Engineer: The target is the chromophore lyase CpcS/CpeS from Gracilaria.

Target sequence: MIYKNILNKLEGKWICQKTVYFIRNNQVIYNKQKIEIKQVYNIHTLEKTKSMIYNYQLYNIKDNNKTYYLFLKEDKSEFGELRKITNDEIKYYRFKTYKNNCIKIESIKKNIVYHEYIYLINPNFKVTICLLKKNKNYLATSFVSAIRVSNQL

Starting binder: MKDEFDKKLAKLVKEFVKNIFEFLSEYVKNKSDIIEFAKKIREDAKEDGDPIFSFLAKIFIKEIK

A model of the two together, with the target as the first chain:
Amino acid sequence: MIYKNILNKLEGKWICQKTVYFIRNNQVIYNKQKIEIKQVYNIHTLEKTKSMIYNYQLYNIKDNNKTYYLFLKEDKSEFGELRKITNDEIKYYRFKTYKNNCIKIESIKKNIVYHEYIYLINPNFKVTICLLKKNKNYLATSFVSAIRVSNQL
Amino acid sequence: MKDEFDKKLAKLVKEFVKNIFEFLSEYVKNKSDIIEFAKKIREDAKEDGDPIFSFLAKIFIKEIK
């Protein structure tokens, strides 16, 4: 019961409500958007594979911006690598899956730390929490709630 | 200004939880699912060791009840 099954459960169309709190400026932004997450099998990346690659996901944003998520994980390990690819820019993350339908994503550098926790609460409802720090100072946090848009019935 | 920061964060979490119930009421059929989420996020925050994450978990549990 594999990280692959959790990733497949994220596929679909979602309506998201997002709150972003910029801590230093005491500024809050609210955003509502529709996204589509689907698996893509023919993503052109910088390398073919160093390990067993199992999933590609296309992340569509309302304004036609696309982010490709490339999850790279060996079957022997709970740890994997996530690459977010946008407009020829690649950002590198580590991920770990938990038995409780949770994915932790993190990007750790000496002076910048990003944590993201994605919880699939039930098949049609997910919550994402993000924390951003720079030099041990919290810069931003965000909360996203999302419901699945059903076209199945 | 730590006290003011904590109050602001708690307010935003309260609003977020309230919006979950209003926005997703038909999709969140069972309060136990939300309560389990709050418990799981607390466990993960405790394992992670981040004080803000632990604070968020406490507020989620409080507001879900």
């Amino acid at each position: 019961m594999i990280y692959k099954n959790i990733l497949n459960k994220l596929e679909g169309k979602w309506i998201c409500q997002k709150t972003v709190y910029f801590i230093r400026n005491n500024q809050v932004i609210y955003n509502k958007q529709k996204i589509e997450i689907k698996q893509v099998y023919n993503i052109h990346t910088l390398e073919k594979t160093k390990s067993m690659i199992y999933n590609y996901q296309l992340y569509n944003i309302k304004d036609n911006n696309k982010t490709y998520y490339l999850f790279l994980k060996e079957d022997k390990s709970e740890f994997g690598e996530l690459r977010k690819i946008t407009n020829d820019e690649i950002k590198y993350y580590r991920f770990k899956t938990y038995k409780n339908n949770c994915i932790k994503i993190e990007s750790i550098k000496k002076n910048i730390v990003y944590h993201e926790y994605i919880y699939l609460i039930n098949p049609n409802f997910k919550v994402t929490i993000c924390l951003l720090k720079k030099n041990k100072n919290y810069l931003a946090t965000s909360f996203v709630s999302a419901i699945r848009v059903s076209n199945q019935l | 200004m730590k006290d003011e920061f904590d109050k602001k964060l708690a307010k935003l979490v309260k609003e977020f939880v309230k919006n979950i119930f209003e926005f997703l009421s038909e999709y969140v059929k069972n309060k136990s699912d939300i309560i389990e989420f709050a418990k799981k996020i607390r466990e993960d925050a405790k394992e992670d060791g981040d004080p803000i994450f632990s604070f968020l978990a406490k507020i989620f549990i409080k507001e879900i009840k």

Analyst: Every structure here, and every verdict on whether binding rises, falls or holds, comes from computation rather than measurement.

Engineer: After the swaps F5Y and E47R, does the binder bind the target more or less avidly?

Analyst: More avidly, the prediction suggests. In the binder's opening loop, Y5 keeps phenylalanine's contact with target I23 but leaves Y21. On helix 2, R47 rests against target Y98, which glutamate only grazed. That packing may outweigh repulsion from the target's nearby K104, though neither swap can be credited alone. Both carry forward as the reference.

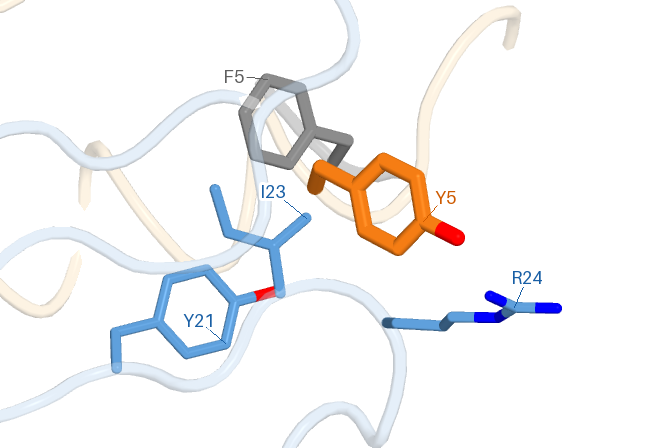
F5Y near target Y21, I23 and R24, with the old side chain gray, the new one orange and target residues blue. Here and below, any dashes link polar atoms that lie close in one sampled model; a bond that most other predictions lack is treated as absent in the text.

Engineer: How would binding shift if the reference took on K8R and I20T?

Analyst: It would likely weaken sharply. On helix 1, R8 trades target Y21 for N26. T20 stays against target F125 and adds a hydrogen bond to S145, but a smaller, polar side chain may cover that aromatic patch poorly. Binder I52 also loses target Y138.

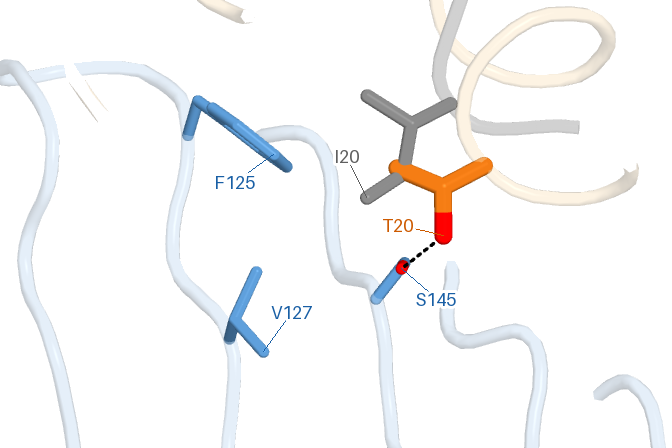
I20T with target F125, V127 and S145.

Engineer: Do N19E and F37D help or hurt?

Analyst: They hurt badly in the model, which cannot place the binder with confidence. N19, on helix 1, only brushed target Q17, whereas F37, on helix 2, lay against target Y119, I121 and V127. Putting a charge on that hydrophobic surface is the likelier cause.

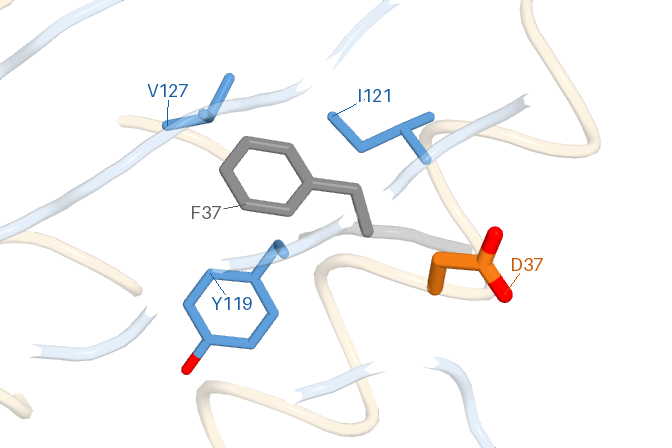
F37D laid onto the earlier design's pose, with target Y119, I121 and V127.

Engineer: With E15K and R47K, is binding more or less avid?

Analyst: Far less, it seems, and no reliable complex is predicted. E15, on helix 1, donated its carboxylate to a hydrogen bond with target Y30, and lysine cannot accept that bond. K47 keeps the positive charge but may lose arginine's packing on target Y98. Either could contribute.

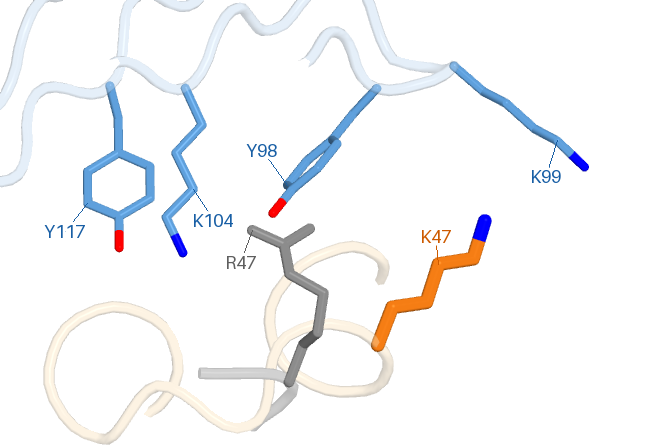
R47K with target Y98, K99, K104 and Y117.

Engineer: What would D44W and D48I do to binding?

Analyst: It would probably fall steeply, with no trustworthy placement predicted. Both aspartates sit on helix 2: D44 hydrogen-bonded to target Y119, and D48 paired with the charge of K104 while bonding to Y117. Hydrophobic replacements cannot accept those bonds, and tryptophan may also crowd the site.

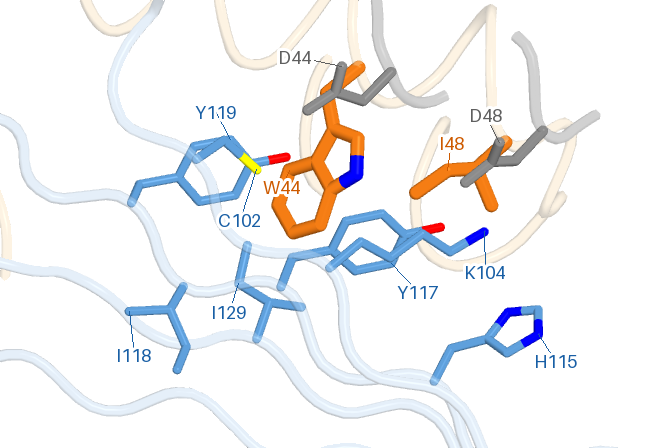
D44W and D48I laid onto the earlier design's pose, near target K104, Y117 and Y119.

Engineer: Do L12W and F23E help or hurt?

Analyst: They hurt, by the prediction. Both are on helix 1. W12 keeps target Y21 but loses V28, while E23 gives up target I147 and scarcely reaches Q17. Binder K8 and E15 also lose their partners, target Y21 and Y30, perhaps because the large ring pushes its neighbors away.

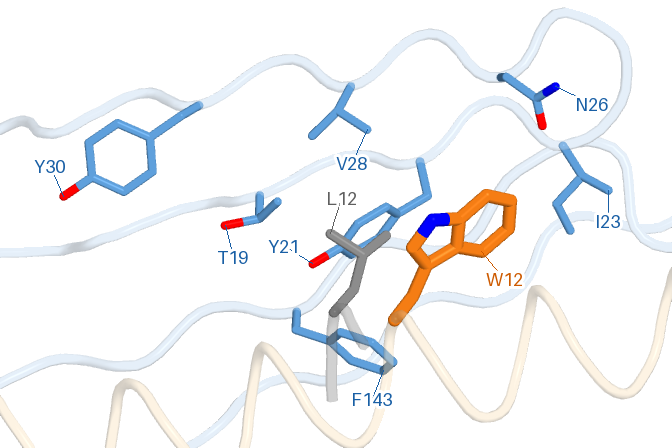
L12W with target Y21, V28, Y30 and F143.

Engineer: After V13R and F37E, is the binder more or less avid?

Analyst: Much less, it seems; the modelled arrangement is too uncertain to read. V13, on helix 1, touched target F143, so both swaps put charges where nonpolar side chains met the target. Both acids tried at binder position 37 accompany this result, though each comes with another swap.

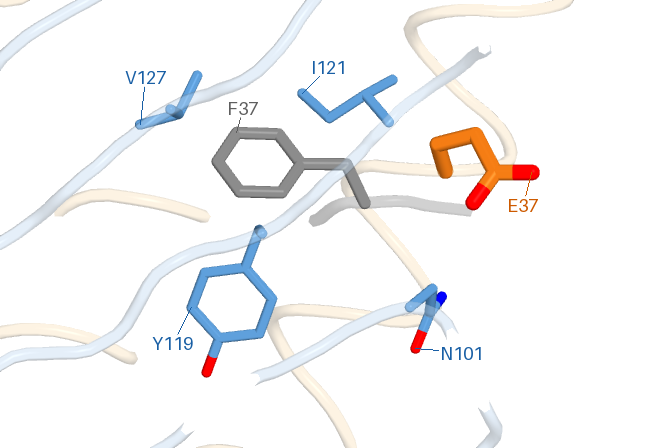
F37E with target Y119, I121 and V127.

Engineer: How would binding respond to K8F and N19E?

Analyst: It would likely weaken greatly. E19 gains hydrogen bonds to target Q17 and T19, but F8, like arginine earlier, moves from target Y21 to N26. Binder L12, V13 and E15 lose contact with target V28, F143 and Y30, respectively. The new bonds apparently cannot compensate for a less snug helix 1.

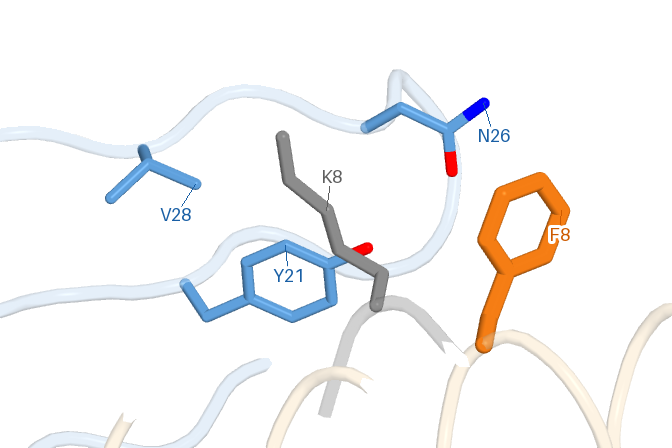
K8F with target Y21, N26 and V28.

Engineer: Do L12I and F53L help or hurt?

Analyst: They help, according to the model. I12 retains target Y21 and V28 and adds F143. On helix 3, the smaller L53 leaves target Y119 but keeps Y117, I129 and L131. Binder K8 gains target V28 and a hydrogen bond to the N26 backbone, although binder E15, F23 and I34 lose contacts. The pair may let helix 1 settle more closely, and both join the reference.

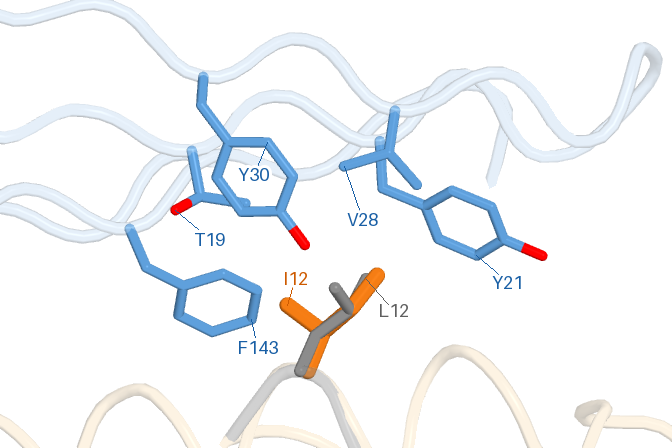
L12I with target Y21, V28 and F143.

Engineer: With F16H and D33S, does this reference bind more or less avidly?

Analyst: Far less, the prediction indicates. F16, midway along helix 1, lay against target V127, F143, V144 and S145. Histidine hydrogen-bonds to target T19 and S145 but abandons both valines, probably a poor exchange on a largely hydrophobic surface. Position 33, on helix 2, hardly reaches the target either way.

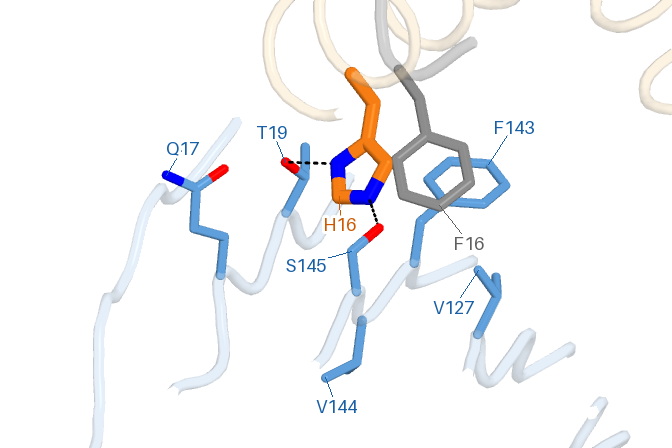
F16H with target T19, V127, F143, V144 and S145.

Engineer: How would binding shift with F16H and E36K?

Analyst: It would probably drop a long way. H16 again exchanges the target's valines for polar bonds. On helix 2, K36 loses glutamate's hydrogen bond to target N100 and finds no lasting partner. The shared histidine is the stronger suspect, though that lost bond may add to the cost.

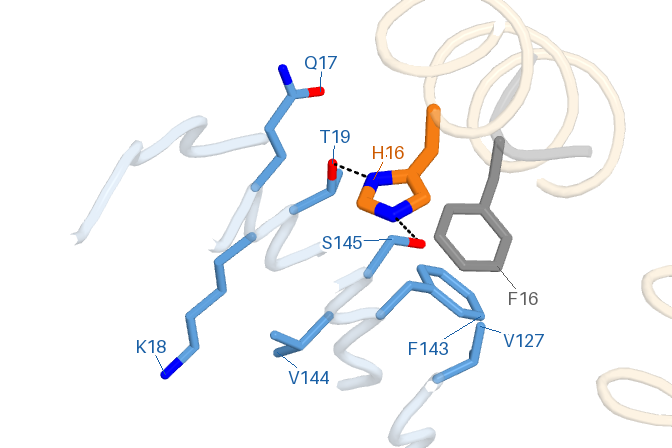
F16H with target Q17, T19, F143 and S145.

Engineer: Do F16H and N19R together help or hurt?

Analyst: They are predicted to hurt severely. R19 reaches target Y30, where asparagine had no stable contact. But H16 still misses target V127 and V144, and binder K8 loses target N26 and V28. Extra contact at the edge apparently cannot replace packing in the middle.

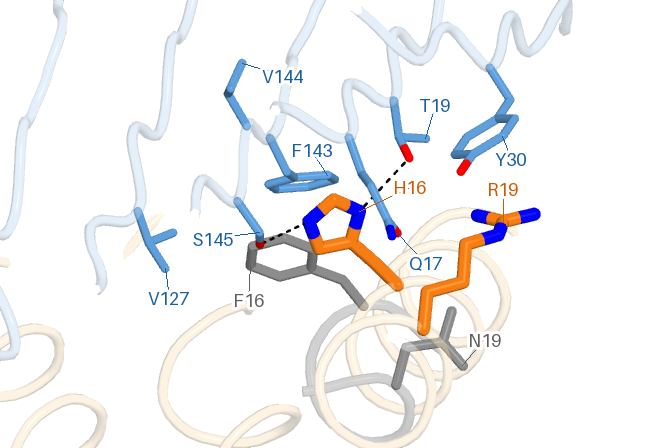
F16H and N19R with target T19, Y30, F143 and S145.

Engineer: After R47K and L56I, is binding more or less avid?

Analyst: Much less, in the model. K47 only skims target Y98. On helix 3, I56 keeps target I129 and adds F143, yet binder K8 loses target N26 and V28, and binder K40 loses Y98. Isoleucine's branch near the backbone might disturb the helix, but the contacts don't explain so large a fall.

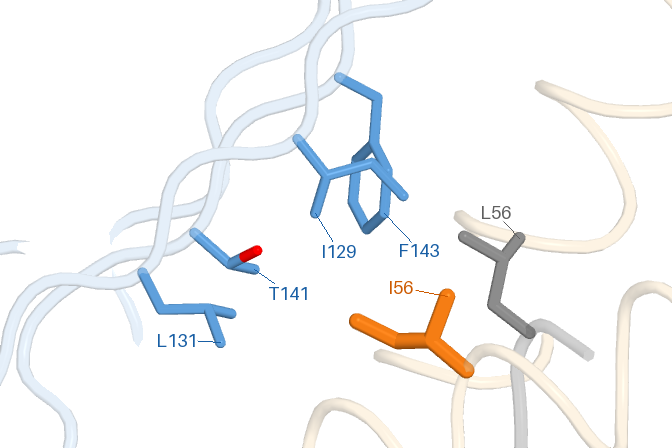
L56I with target I129, L131, T141 and F143.

Engineer: What would K40L and K62L do?

Analyst: Binding would likely weaken. On helix 2, K40 stretched across target Y98, C102 and Y119, while the shorter leucine reaches only Y119. Position 62, on helix 3, has no persistent target contact before or after. Lysine's length seems useful at position 40, though binder K8 also shifts away from its partners.

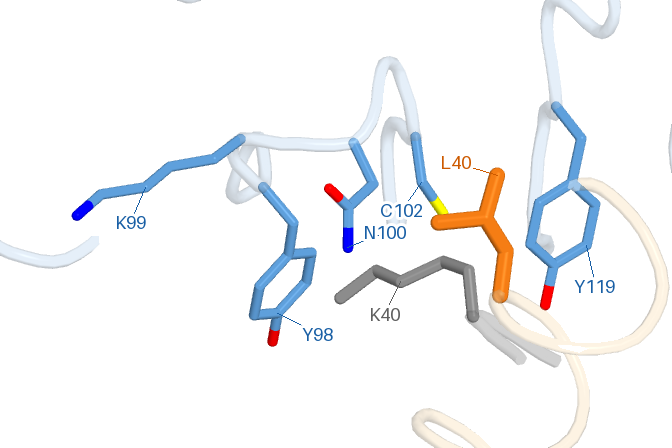
K40L with target Y98, C102 and Y119.

Engineer: Do F16H and I52V help or hurt?

Analyst: They hurt heavily, the model says. H16 bonds to target T19 and again leaves the valines. On helix 3, V52 keeps target Y138 but falls short of L131 and F143. Binder L9 and I12 lose F143 too, so thinner packing around that target ring may compound the damage.

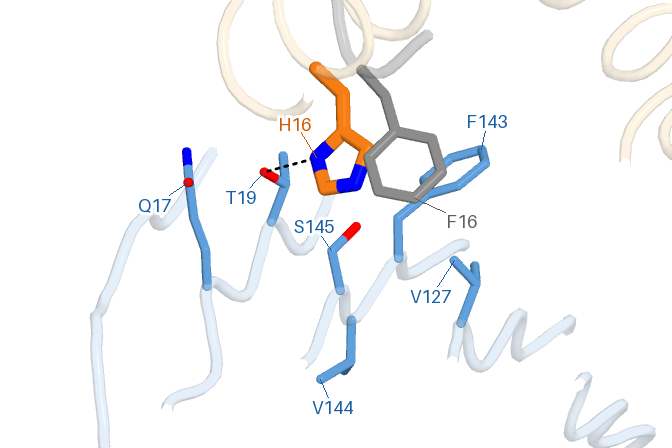
F16H with target T19, V127, F143 and V144.

Engineer: With Y27E and R47K, does the binder hold more or less avidly?

Analyst: Apparently neither; predicted binding looks about unchanged. Y27, at the end of helix 1, touched target N124, F125 and I147, with a backbone hydrogen bond to N122. Neither E27 nor K47 keeps a steady partner. Binder E15 regains target Y30 and binder K40 finds target K99 and N101, which may compensate. R47K alone therefore seems unlikely to explain the earlier falls. The reference stays.

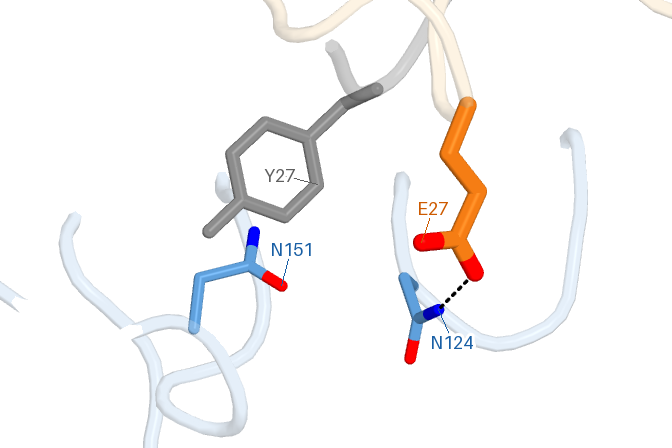
Y27E with the old binder laid onto the new pose, near target N124 and N151.

Engineer: How would binding change with D6R and D48S?

Analyst: It would probably weaken. In the opening loop, R6 loses aspartate's hydrogen bond to target Y21. The short, neutral S48 cannot form the salt bridge with target K104 and barely reaches Y117. Each swap removes an acid with a well-matched partner, so either may be responsible.

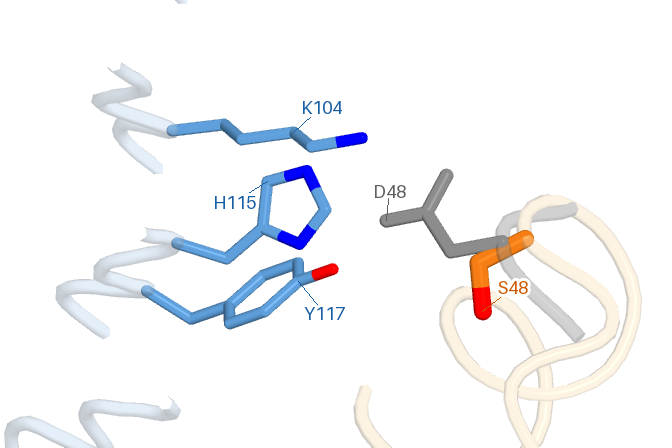
D48S with target K104, H115 and Y117.

Engineer: Do I34P and R47T help or hurt?

Analyst: They hurt greatly in the prediction, and the binder shifts on the target. P34 loses a faint contact with target I121. T47 removes the like charge beside target K104 but only grazes K99. Since proline lacks the backbone hydrogen that helices use for bonding, a distorted helix 2 is a plausible cause.

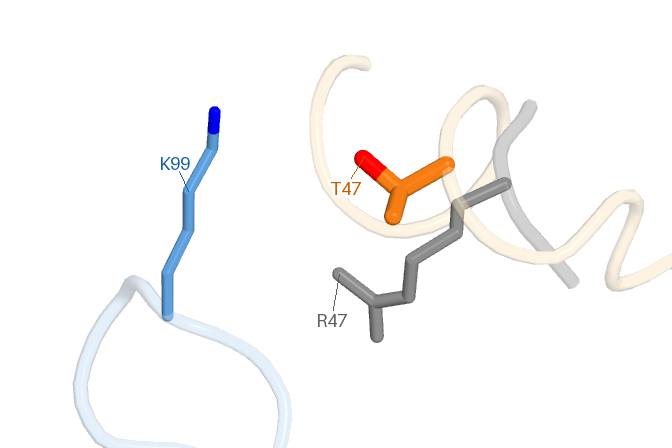
R47T with the old binder laid onto the new pose, near target K99.

Engineer: After F16H and F37L, is binding more or less avid?

Analyst: Far less, by the computed result. L37 preserves phenylalanine's contacts with target Y119, I121 and V127. H16 bonds to target Q17, T19 and S145, yet again loses V127 and V144. Every round containing F16H falls sharply whatever its companion, which points to the histidine, although it never appears alone.

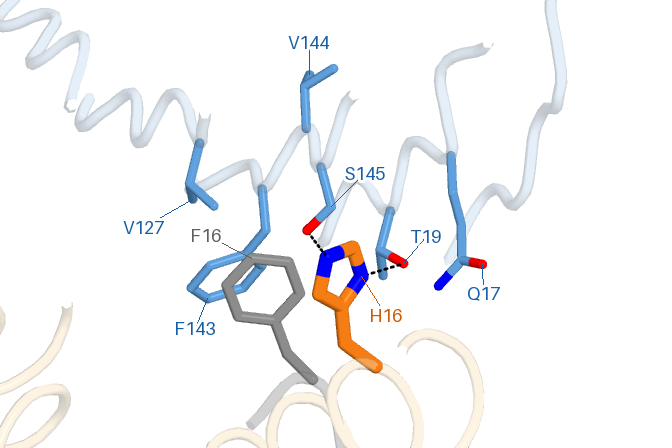
F16H with target Q17, T19, V127, F143, V144 and S145.

Engineer: Which design is best overall?

Analyst: The reference carrying F5Y, E47R, L12I and F53L. It is predicted to bind far better than the start, with a confidently modelled interface.

Final binder: MKDEYDKKLAKIVKEFVKNIFEFLSEYVKNKSDIIEFAKKIREDAKRDGDPILSFLAKIFIKEIK

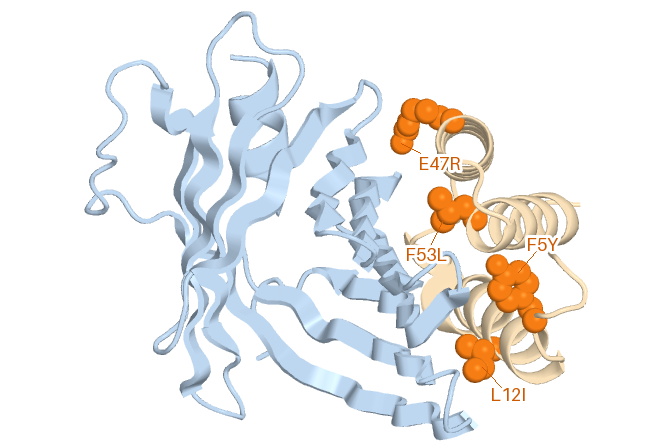
The whole final complex, with the target pale blue, the binder pale orange and the side chains that differ from the start as orange spheres.

Engineer: What does this target want from a binder?

Analyst: The predictions favor broad hydrophobic cover of its strands. On the binder, that means phenylalanine at 16 against target V127, F143 and V144, and a large nonpolar residue at 37 against target Y119, I121 and V127. Aliphatic side chains suit the surrounding sites: binder I12 and V13 by target F143, I20 by F125, and I52 and L53 by L131.

Around that core, they favor acids at binder 44 and 48, facing target Y119, Y117 and K104, and perhaps at 6, facing Y21. Long lysines suit binder positions 8 and 40, while 27 and 47 seem more forgiving.

They disfavor histidine at binder 16, charge at 13 or 37, tryptophan at 12, proline at 34, and trading hydrophobic packing for extra hydrogen bonds. Because the swaps come in pairs, each preference remains an inference.